User: Which surface of the SCP2 domain of Salmonella typhimurium UbiJ, a ubiquinone biosynthesis accessory factor, does this 92-residue minibinder cover?

Target: LNTFLYRSPALKSARTRLQGKVLCVKLKGFSMPLVLVFSERQVDVLGAWEGEADCTVITQASVLPKLRDRQQLATLIRSGELEVQGDIQVVQNFVALA

Starting binder: SIRERMIRLVRRYKLAAIMAILRFEGAYEENRDLEAMKKAIEDLESTIEGIDERVPILARYTPVSEEELYNFLSALRAIAEEFKRLYEEVRN

Co-folded model of the target and the binder:
Amino acid sequence: LNTFLYRSPALKSARTRLQGKVLCVKLKGFSMPLVLVFSERQVDVLGAWEGEADCTVITQASVLPKLRDRQQLATLIRSGELEVQGDIQVVQNFVALA
Amino acid sequence: SIRERMIRLVRRYKLAAIMAILRFEGAYEENRDLEAMKKAIEDLESTIEGIDERVPILARYTPVSEEELYNFLSALRAIAEEFKRLYEEVRN
């Protein structure tokens, strides 16, 4: 995972904006959340976070293909298909980095 | 412990699925990159197969139930089928 995320110089701006951020992803109907902790040189993958994440995303697996379309993000949030708590730029930068 | 290993494995599979999905969409949206699209499909299908082969042990040692695992697999398979359809459409 870290090799692919940190390989490209073109993604340096996204990595910089993610540095120090915590993203929590919750898939409805799946009992384990996914926590990503971004540092300067790596991403740590955890199952829990003791504080508030900088961004928490709650959604269904079927919505994941739509996340790269920024215009759809507003529609998905309005429809309730995507719930974003906290700093939406964190999930936007993560999607760009992927 | 086997419980810790299975919990990490479920997390790894979940992340692998998410990354494959996002990479396909990126390759499709940006430049219809057939090679990247195909690789993403292969990664997603490998993840599906890995989970499917291990449903009983994952359900036994993690908080995720067999029902949740099969529902997740069903969603991933539907996505993989749509991705393959898009791939063939671009290819032709």
């Amino acid at each position: 995972l870290n090799t692919f995320l940190y390989r490209s110089p073109a993604l340096k701006s996204a990595r910089t904006r993610l540095q120090g951020k915590v993203l929590c992803v919750k898939l409805k109907g799946f009992s384990m959340p996914l926590v990503l902790v971004f540092s300067e040189r790596q991403v740590d993958v955890l199952g829990a976070w003791e504080g508030e994440a900088d961004c928490t995303v709650i959604t269904q697996a079927s919505v994941l293909p739509k996340l790269r379309d920024r215009q759809q993000l507003a529609t998905l949030i309005r429809s309730g298909e995507l719930e974003v708590q906290g700093d939406i730029q964190v999930v936007q930068n993560f999607v760009a980095l992927a | 412990s086997i419980r810790e290993r299975m919990i990490r494995l479920v997390r790894r599979y979940k992340l692998a699925a998410i990354m494959a999905i996002l990479r396909f969409e990126g390759a499709y949206e940006e430049n219809r990159d057939l090679e990247a699209m195909k690789k993403a499909i292969e990664d997603l299908e490998s993840t599906i197969e890995g989970i499917d082969e291990r449903v009983p042990i994952l359900a036994r040692y993690t908080p995720v139930s067999e029902e949740e695992l099969y529902n997740f697999l069903s969603a991933l398979r539907a996505i993989a089928e749509e991705f393959k359809r898009l791939y063939e459409e671009v290819r032709n």

Advisor: It covers a largely hydrophobic face. Binder helix 1 runs across the target's strand residues L27, L34, L36 and V45, reaching F94 and A98 on one side and P65 and R68 on the other. Binder helix 3 and the loop before it cover the target's F30 to M32 loop. All structures and effects here come from computation, with none measured in an experiment.

User: What would you expect if I18M were applied to the binder?

Advisor: Likely weaker binding, by the prediction, so the starting design remains the current lead. In helix 1, I18 only grazes the target's V25, L34 and L64. Methionine rests more fully against target V25, L64 and F94, but binder K14 loses target L27, and binder E30 loses its salt bridge to target R68. The longer side chain may disturb how the helix sits.

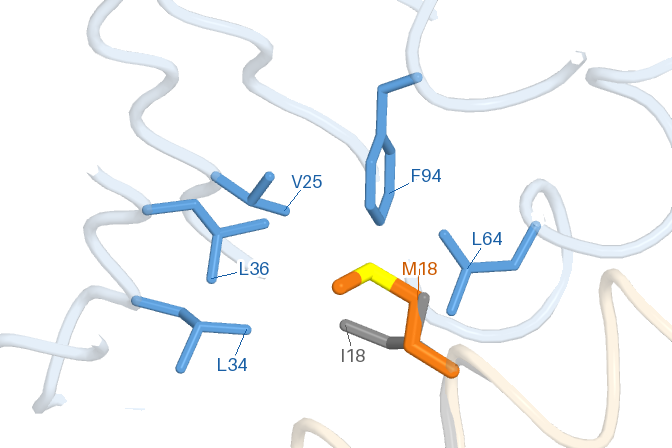
I18M beside target V25, L34, L36, L64 and F94, with the old side chain gray, the new one orange and target residues blue. Throughout, dashed lines are the polar contacts of just the one model drawn; a bond that most other predictions lack is treated as absent in the text.

User: Evaluate K14A+L15Y+L22D: better binder, worse binder, or equivalent?

Advisor: A far worse binder, as modelled. In the current lead, K14 touches target L27 and F30 and hydrogen-bonds to the M32 backbone, L15 meets target L1, L34 and L36, and L22 meets target V95 and A98. The variant cannot be placed reliably on the target, so its contacts are unknown. Trimming one side chain, enlarging another and putting charge on a nonpolar patch could each contribute.

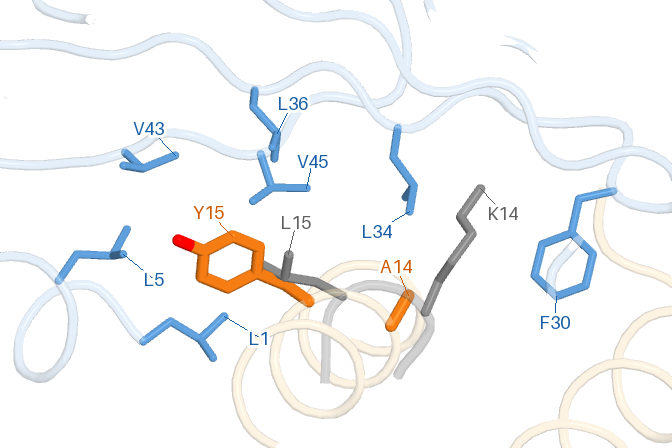
L15Y and K14A near target L1, F30, L34, L36 and V45.

User: Would the R11A+E25D+G26A variant be a stronger or a weaker candidate?

Advisor: Far stronger, it seems from the prediction, and it becomes the current lead. R11 lies along target V45, L46 and G47, which alanine only skims. Nearby, binder I7 gains target G47 and binder L15 gains target V45, suggesting that removing the bulky arginine lets helix 1 settle closer. D25 keeps the contacts with target P65 and R68, while position 26 trades a faint touch on target R68 for one on A98. No single mutation can take the credit.

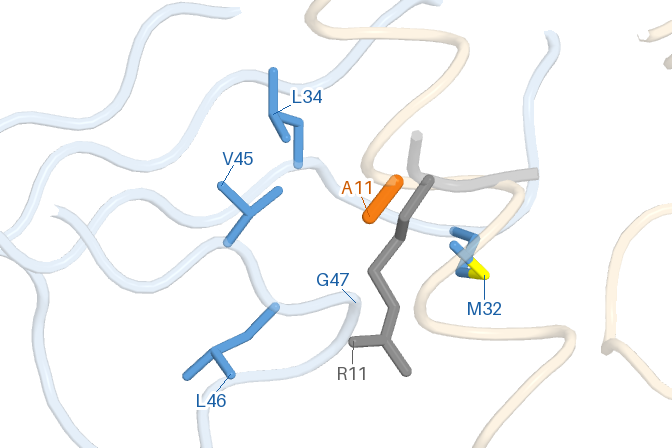
R11A beside target M32, L34, V45, L46 and G47.

User: Suppose someone swapped in L15A+R23N+D25T+A26G. Would that be an upgrade?

Advisor: No, more of a wash in the prediction, so the current lead stays. A15 retains target L34 and V45 but gives up L1 and L36. N23 firms up a contact with target F4, T25 still meets target P65 and R68, and position 26 stays marginal. New hydrophobic contacts from binder I18 and M19 may offset the lost leucine.

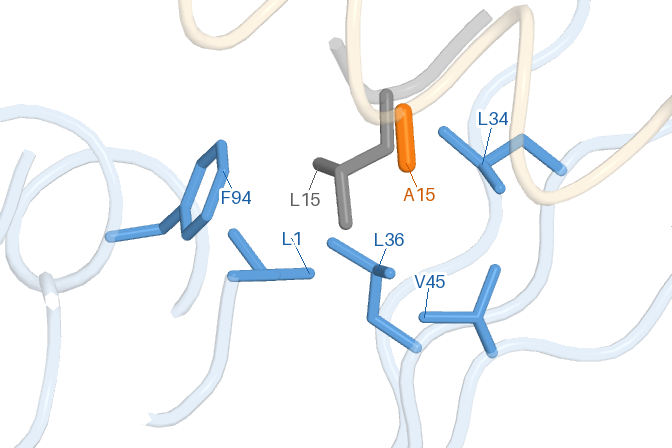
L15A near target L1, L34, L36, V45 and F94.

User: Does K14M improve binding, or is it a liability?

Advisor: It improves predicted binding slightly and is carried forward. Lysine touches target F30 and hydrogen-bonds to the backbone of M32 and P33. Methionine gives up those bonds and nestles among target L27, F30, P33 and L34. A flexible, uncharged side chain probably suits this greasy patch because it avoids the cost of partly burying a charge.

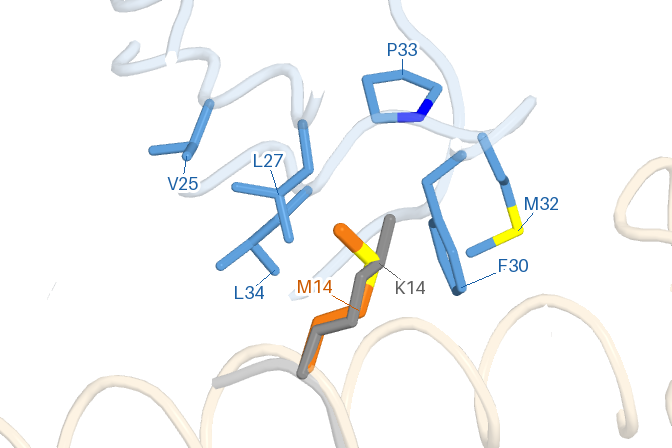
K14M among target L27, F30, M32, P33 and L34.

User: What would you expect from L15D?

Advisor: Expect roughly unchanged binding, and the current lead keeps leucine. Aspartate holds on to target L34 and V45 but loses L1 and L36. A charge here would ordinarily look costly, and the contacts don't clearly explain the tolerance, though binder E29 gains a hydrogen bond to the target's D69 backbone.

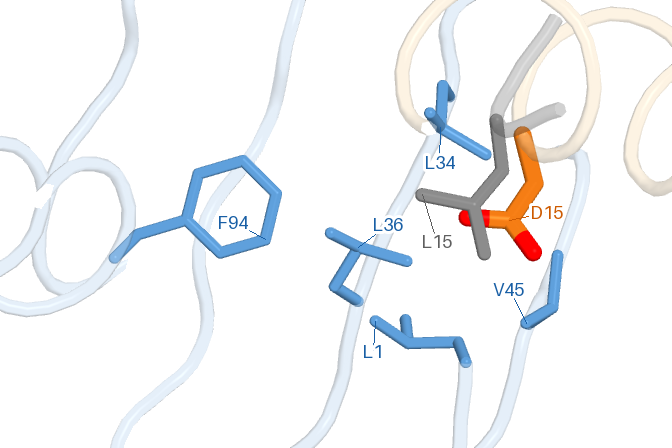
L15D near target L1, L34, L36 and V45.

User: Evaluate A75L: better, worse, or equivalent?

Advisor: Equivalent, as computed, and it is not kept. A75, in helix 3, just brushes target A61, and leucine finds no lasting partner. Added hydrophobic bulk presumably offers little unless it reaches the target.

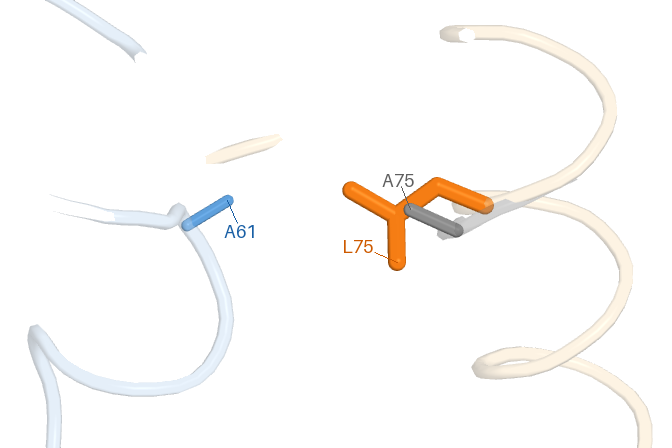
A75L near target A61.

User: Would R12H+R23N+A75S make a stronger or a weaker candidate?

Advisor: Neither; it seems equivalent in the model, leaving the current lead in place. Histidine meets target V45 just as arginine does. N23 loosens the contact with target A98, and S75 loses the faint touch on target A61. These positions appear peripheral and fairly permissive.

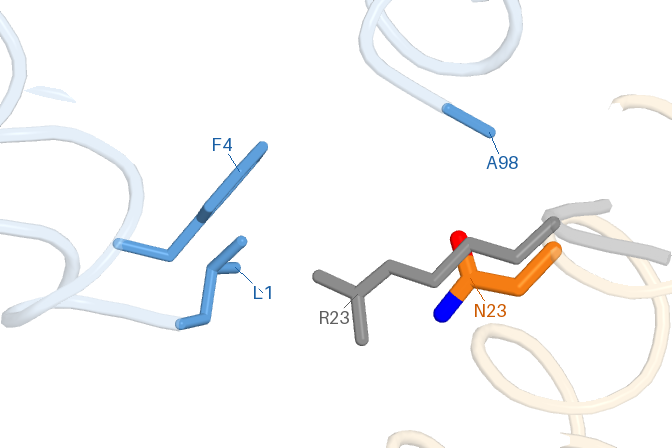
R23N near target L1, F4 and A98.

User: Suppose the binder carried I7T+D25T+E29L+A75E. Is that an upgrade?

Advisor: No, a predicted wash, and the variant is set aside. T7 preserves the contacts with target M32 and G47, while T25 keeps target R68 but loses P65. L29 exchanges a salt bridge to target R68 for contact with D69. E75 reaches target A61 as binder F72 loses it. The gains and losses may cancel.

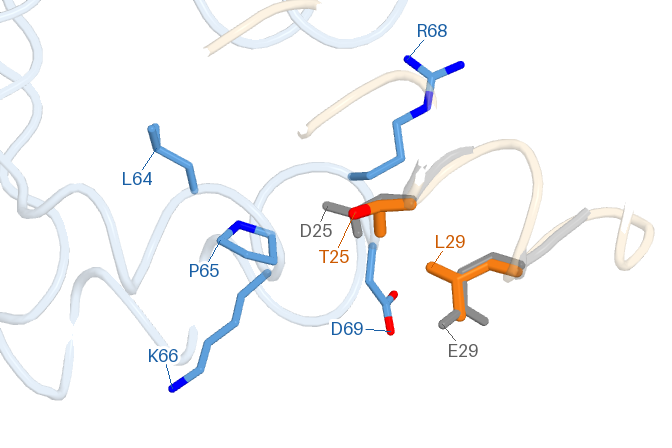
D25T and E29L beside target P65, R68 and D69.

User: Does M19W+R23S+E68N+I79A improve binding, or is it a liability?

Advisor: Neither; it's computed to be neutral, so the current lead stands. Tryptophan keeps methionine's target partners L1, F94 and A98 and adds F4 and L97, while S23 loosens from target A98. In helix 3, N68 preserves the hydrogen bonds to target S31, but A79 no longer reaches target P65. The larger ring might compensate for the trimmed side chains.

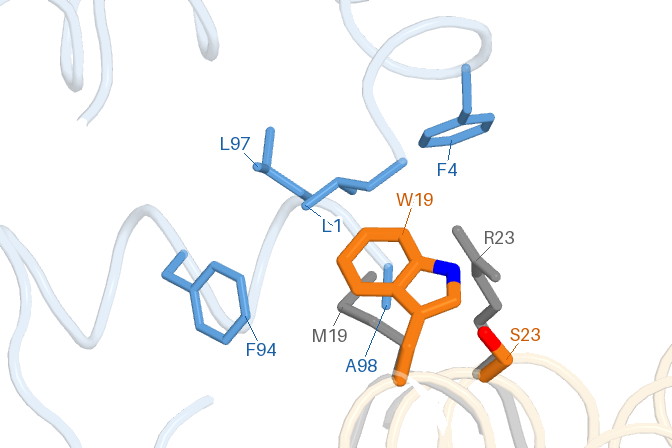
M19W and R23S near target L1, F4, F94, L97 and A98.

User: What would you expect if D25E were applied?

Advisor: Expect about the same binding, with aspartate retained. Both acids lie against target P65 and R68. Since this restores the starting residue at no evident cost, the earlier large gain probably owes more to R11A, G26A or both.

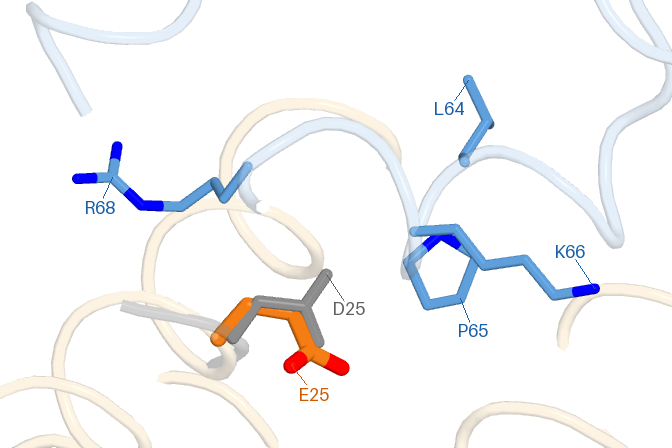
D25E beside target P65 and R68.

User: Evaluate R12H+D25S+E29L+A75S: better binder, worse binder, or equivalent?

Advisor: A slightly better binder in the prediction, and it becomes the current lead. Where aspartate simply rests against target P65 and R68, S25 hydrogen-bonds to the P65 backbone and still touches R68. L29 swaps the salt bridge with target R68 for contact with D69. H12 keeps target V45, and S75 stays at the fringe of target A61. The new hydrogen bond is a plausible contributor, since the other mutations also occur in neutral variants, but it is not isolated.

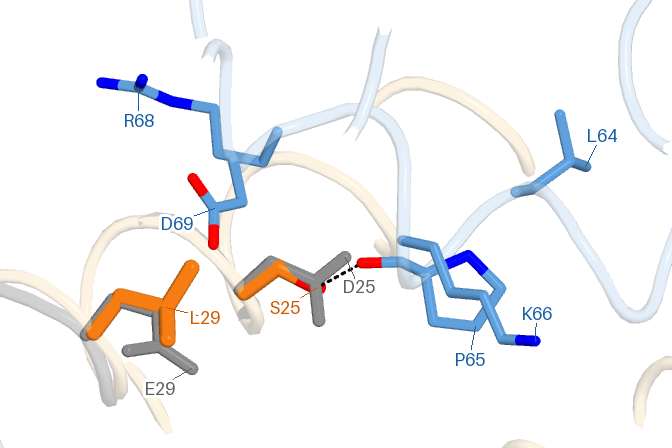
D25S and E29L beside target P65, R68 and D69.

User: Would the Y13F+M14Q+R23G+S25D variant be stronger or weaker?

Advisor: Weaker, the model suggests, so it is dropped. Q14 makes lysine-like hydrogen bonds to the backbone of target M32 and P33 but loses methionine's contact with target L27. D25 forfeits the bond to target P65, G23 leaves target A98, and position 13 has no stable target partner either way. Polarity at 14 and the missing bond at 25 may both matter, and glycine may also loosen the helix.

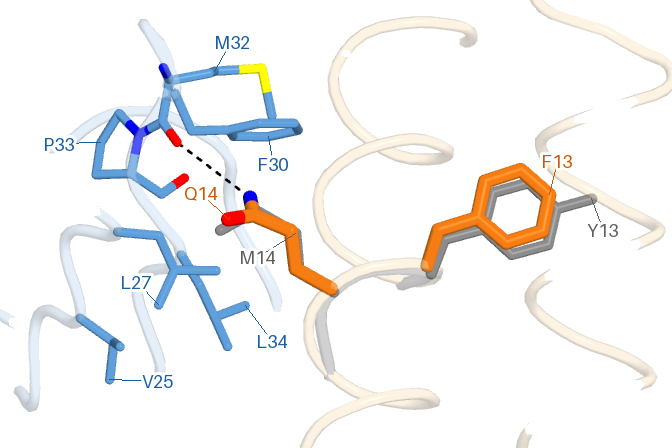
M14Q and Y13F with target L27, F30, M32, P33 and L34.

User: Suppose someone swapped in A26G alone. Would that be an upgrade?

Advisor: No, the predicted result is a wash, and alanine stays. Glycine largely gives up alanine's contact with target R68, while the backbone of binder L22 gains a hydrogen bond to that arginine. With this reversal also neutral, R11A is the likeliest source of the early gain, though it never appears alone.

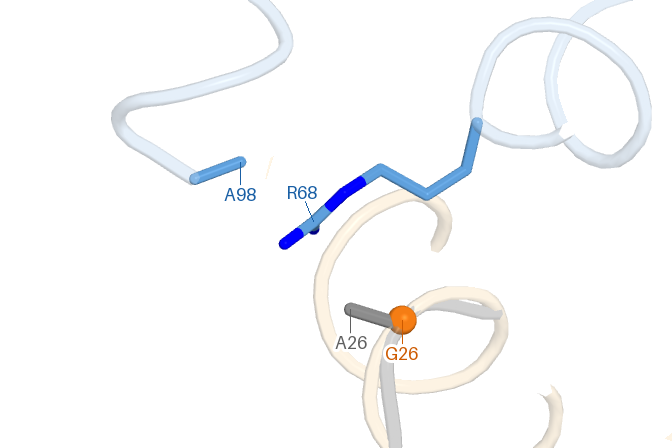
A26G near target R68 and A98.

User: Does H12R+G50E+L69F help binding, or is it a liability?

Advisor: Neither; it's modelled as neutral, and the current lead is unchanged. Position 12 touches target V45 with either side chain, and position 69 likewise keeps target F30. Position 50, in helix 2, is off the interface. Keeping the same partners probably explains the small effect.

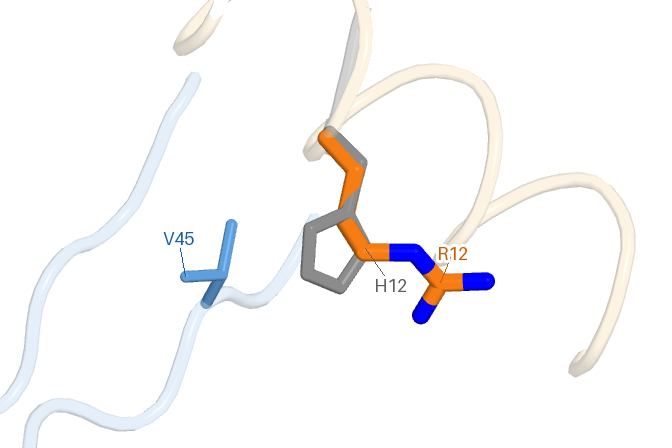
H12R beside target V45.

User: What would you expect from H12L+M14Y+I18M+F72G?

Advisor: Expect weaker binding, so none of it is carried forward. Y14 retains methionine's partners and adds hydrogen bonds to the backbone of target V25 and L27, and M18 adds target V25. However, G72 abandons target L27, F30 and A61. L12 moves from target V45 to N2, F4 and L5, and binder I7 loses target M32 and G47. Removing the aromatic ring while enlarging residues in helix 1 may shift the whole fit.

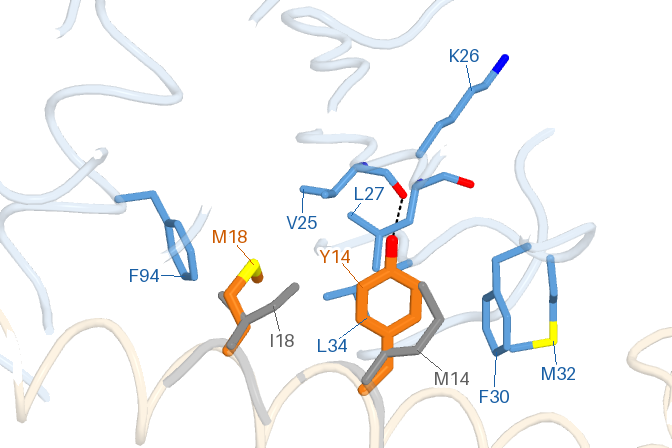
M14Y and I18M among target V25, L27, F30, L34 and F94.

User: Evaluate I7W+H12Y+I79W+F83Q: better, worse, or equivalent?

Advisor: Worse, by the prediction, and the current lead holds. W7 adds target A48 to M32 and G47, while Y12 nearly loses target V45. W79 keeps target P65, but Q83 leaves it for a hydrogen bond to target R68. Binder I21 also loses P65, and binder S25 moves its hydrogen bond to the R68 backbone. Disrupted packing around the proline is a plausible cause.

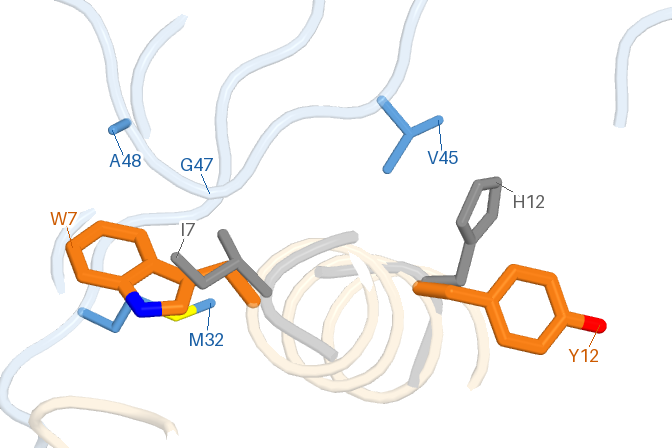
I7W and H12Y near target M32, V45, G47 and A48.

User: Which design is best overall?

Advisor: The current lead, which is the starting binder with R11A+R12H+K14M+E25S+G26A+E29L+A75S. It is predicted to bind far better than the start, with a confidently modelled interface.

Final binder: SIRERMIRLVAHYMLAAIMAILRFSAAYLENRDLEAMKKAIEDLESTIEGIDERVPILARYTPVSEEELYNFLSSLRAIAEEFKRLYEEVRN

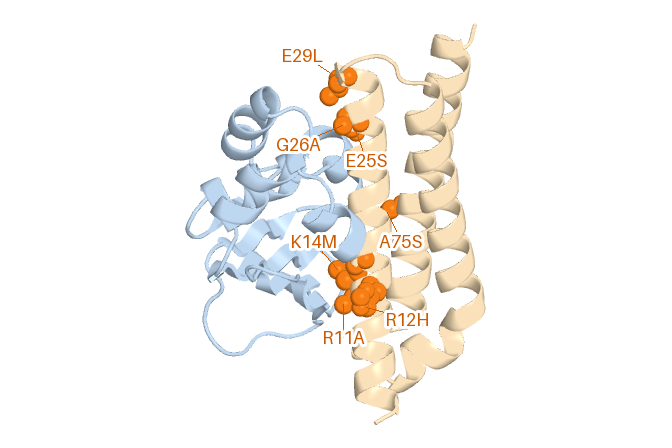
The final complex, with the target pale blue, the binder pale orange and side chains that differ from the start as orange spheres.

User: What does this target want from a binder?

Advisor: The predictions favor a hydrophobic face on helix 1, with binder I7, V10, M14, L15, I18, M19 and L22 spanning the target's F30 loop, strands and F94 region. Binder V64, L69 and F72 surround target F30, binder E68 hydrogen-bonds to target S31, and binder I21, I79 and F83 enclose target P65.

Within that frame, they favor methionine over lysine at binder position 14 and isoleucine over methionine at 18. A small residue at 11 probably helps, and serine at 25 may. Positions 26 and 75 are permissive, and 15 accepts even aspartate.

They disfavor combinations that remove binder F72, loosen the enclosure of target P65, pair a polar 14 with glycine at 23 and aspartate at 25, or introduce K14A+L15Y+L22D together. Extra contacts from a larger side chain are no guarantee of predicted improvement, especially when other residues lose theirs.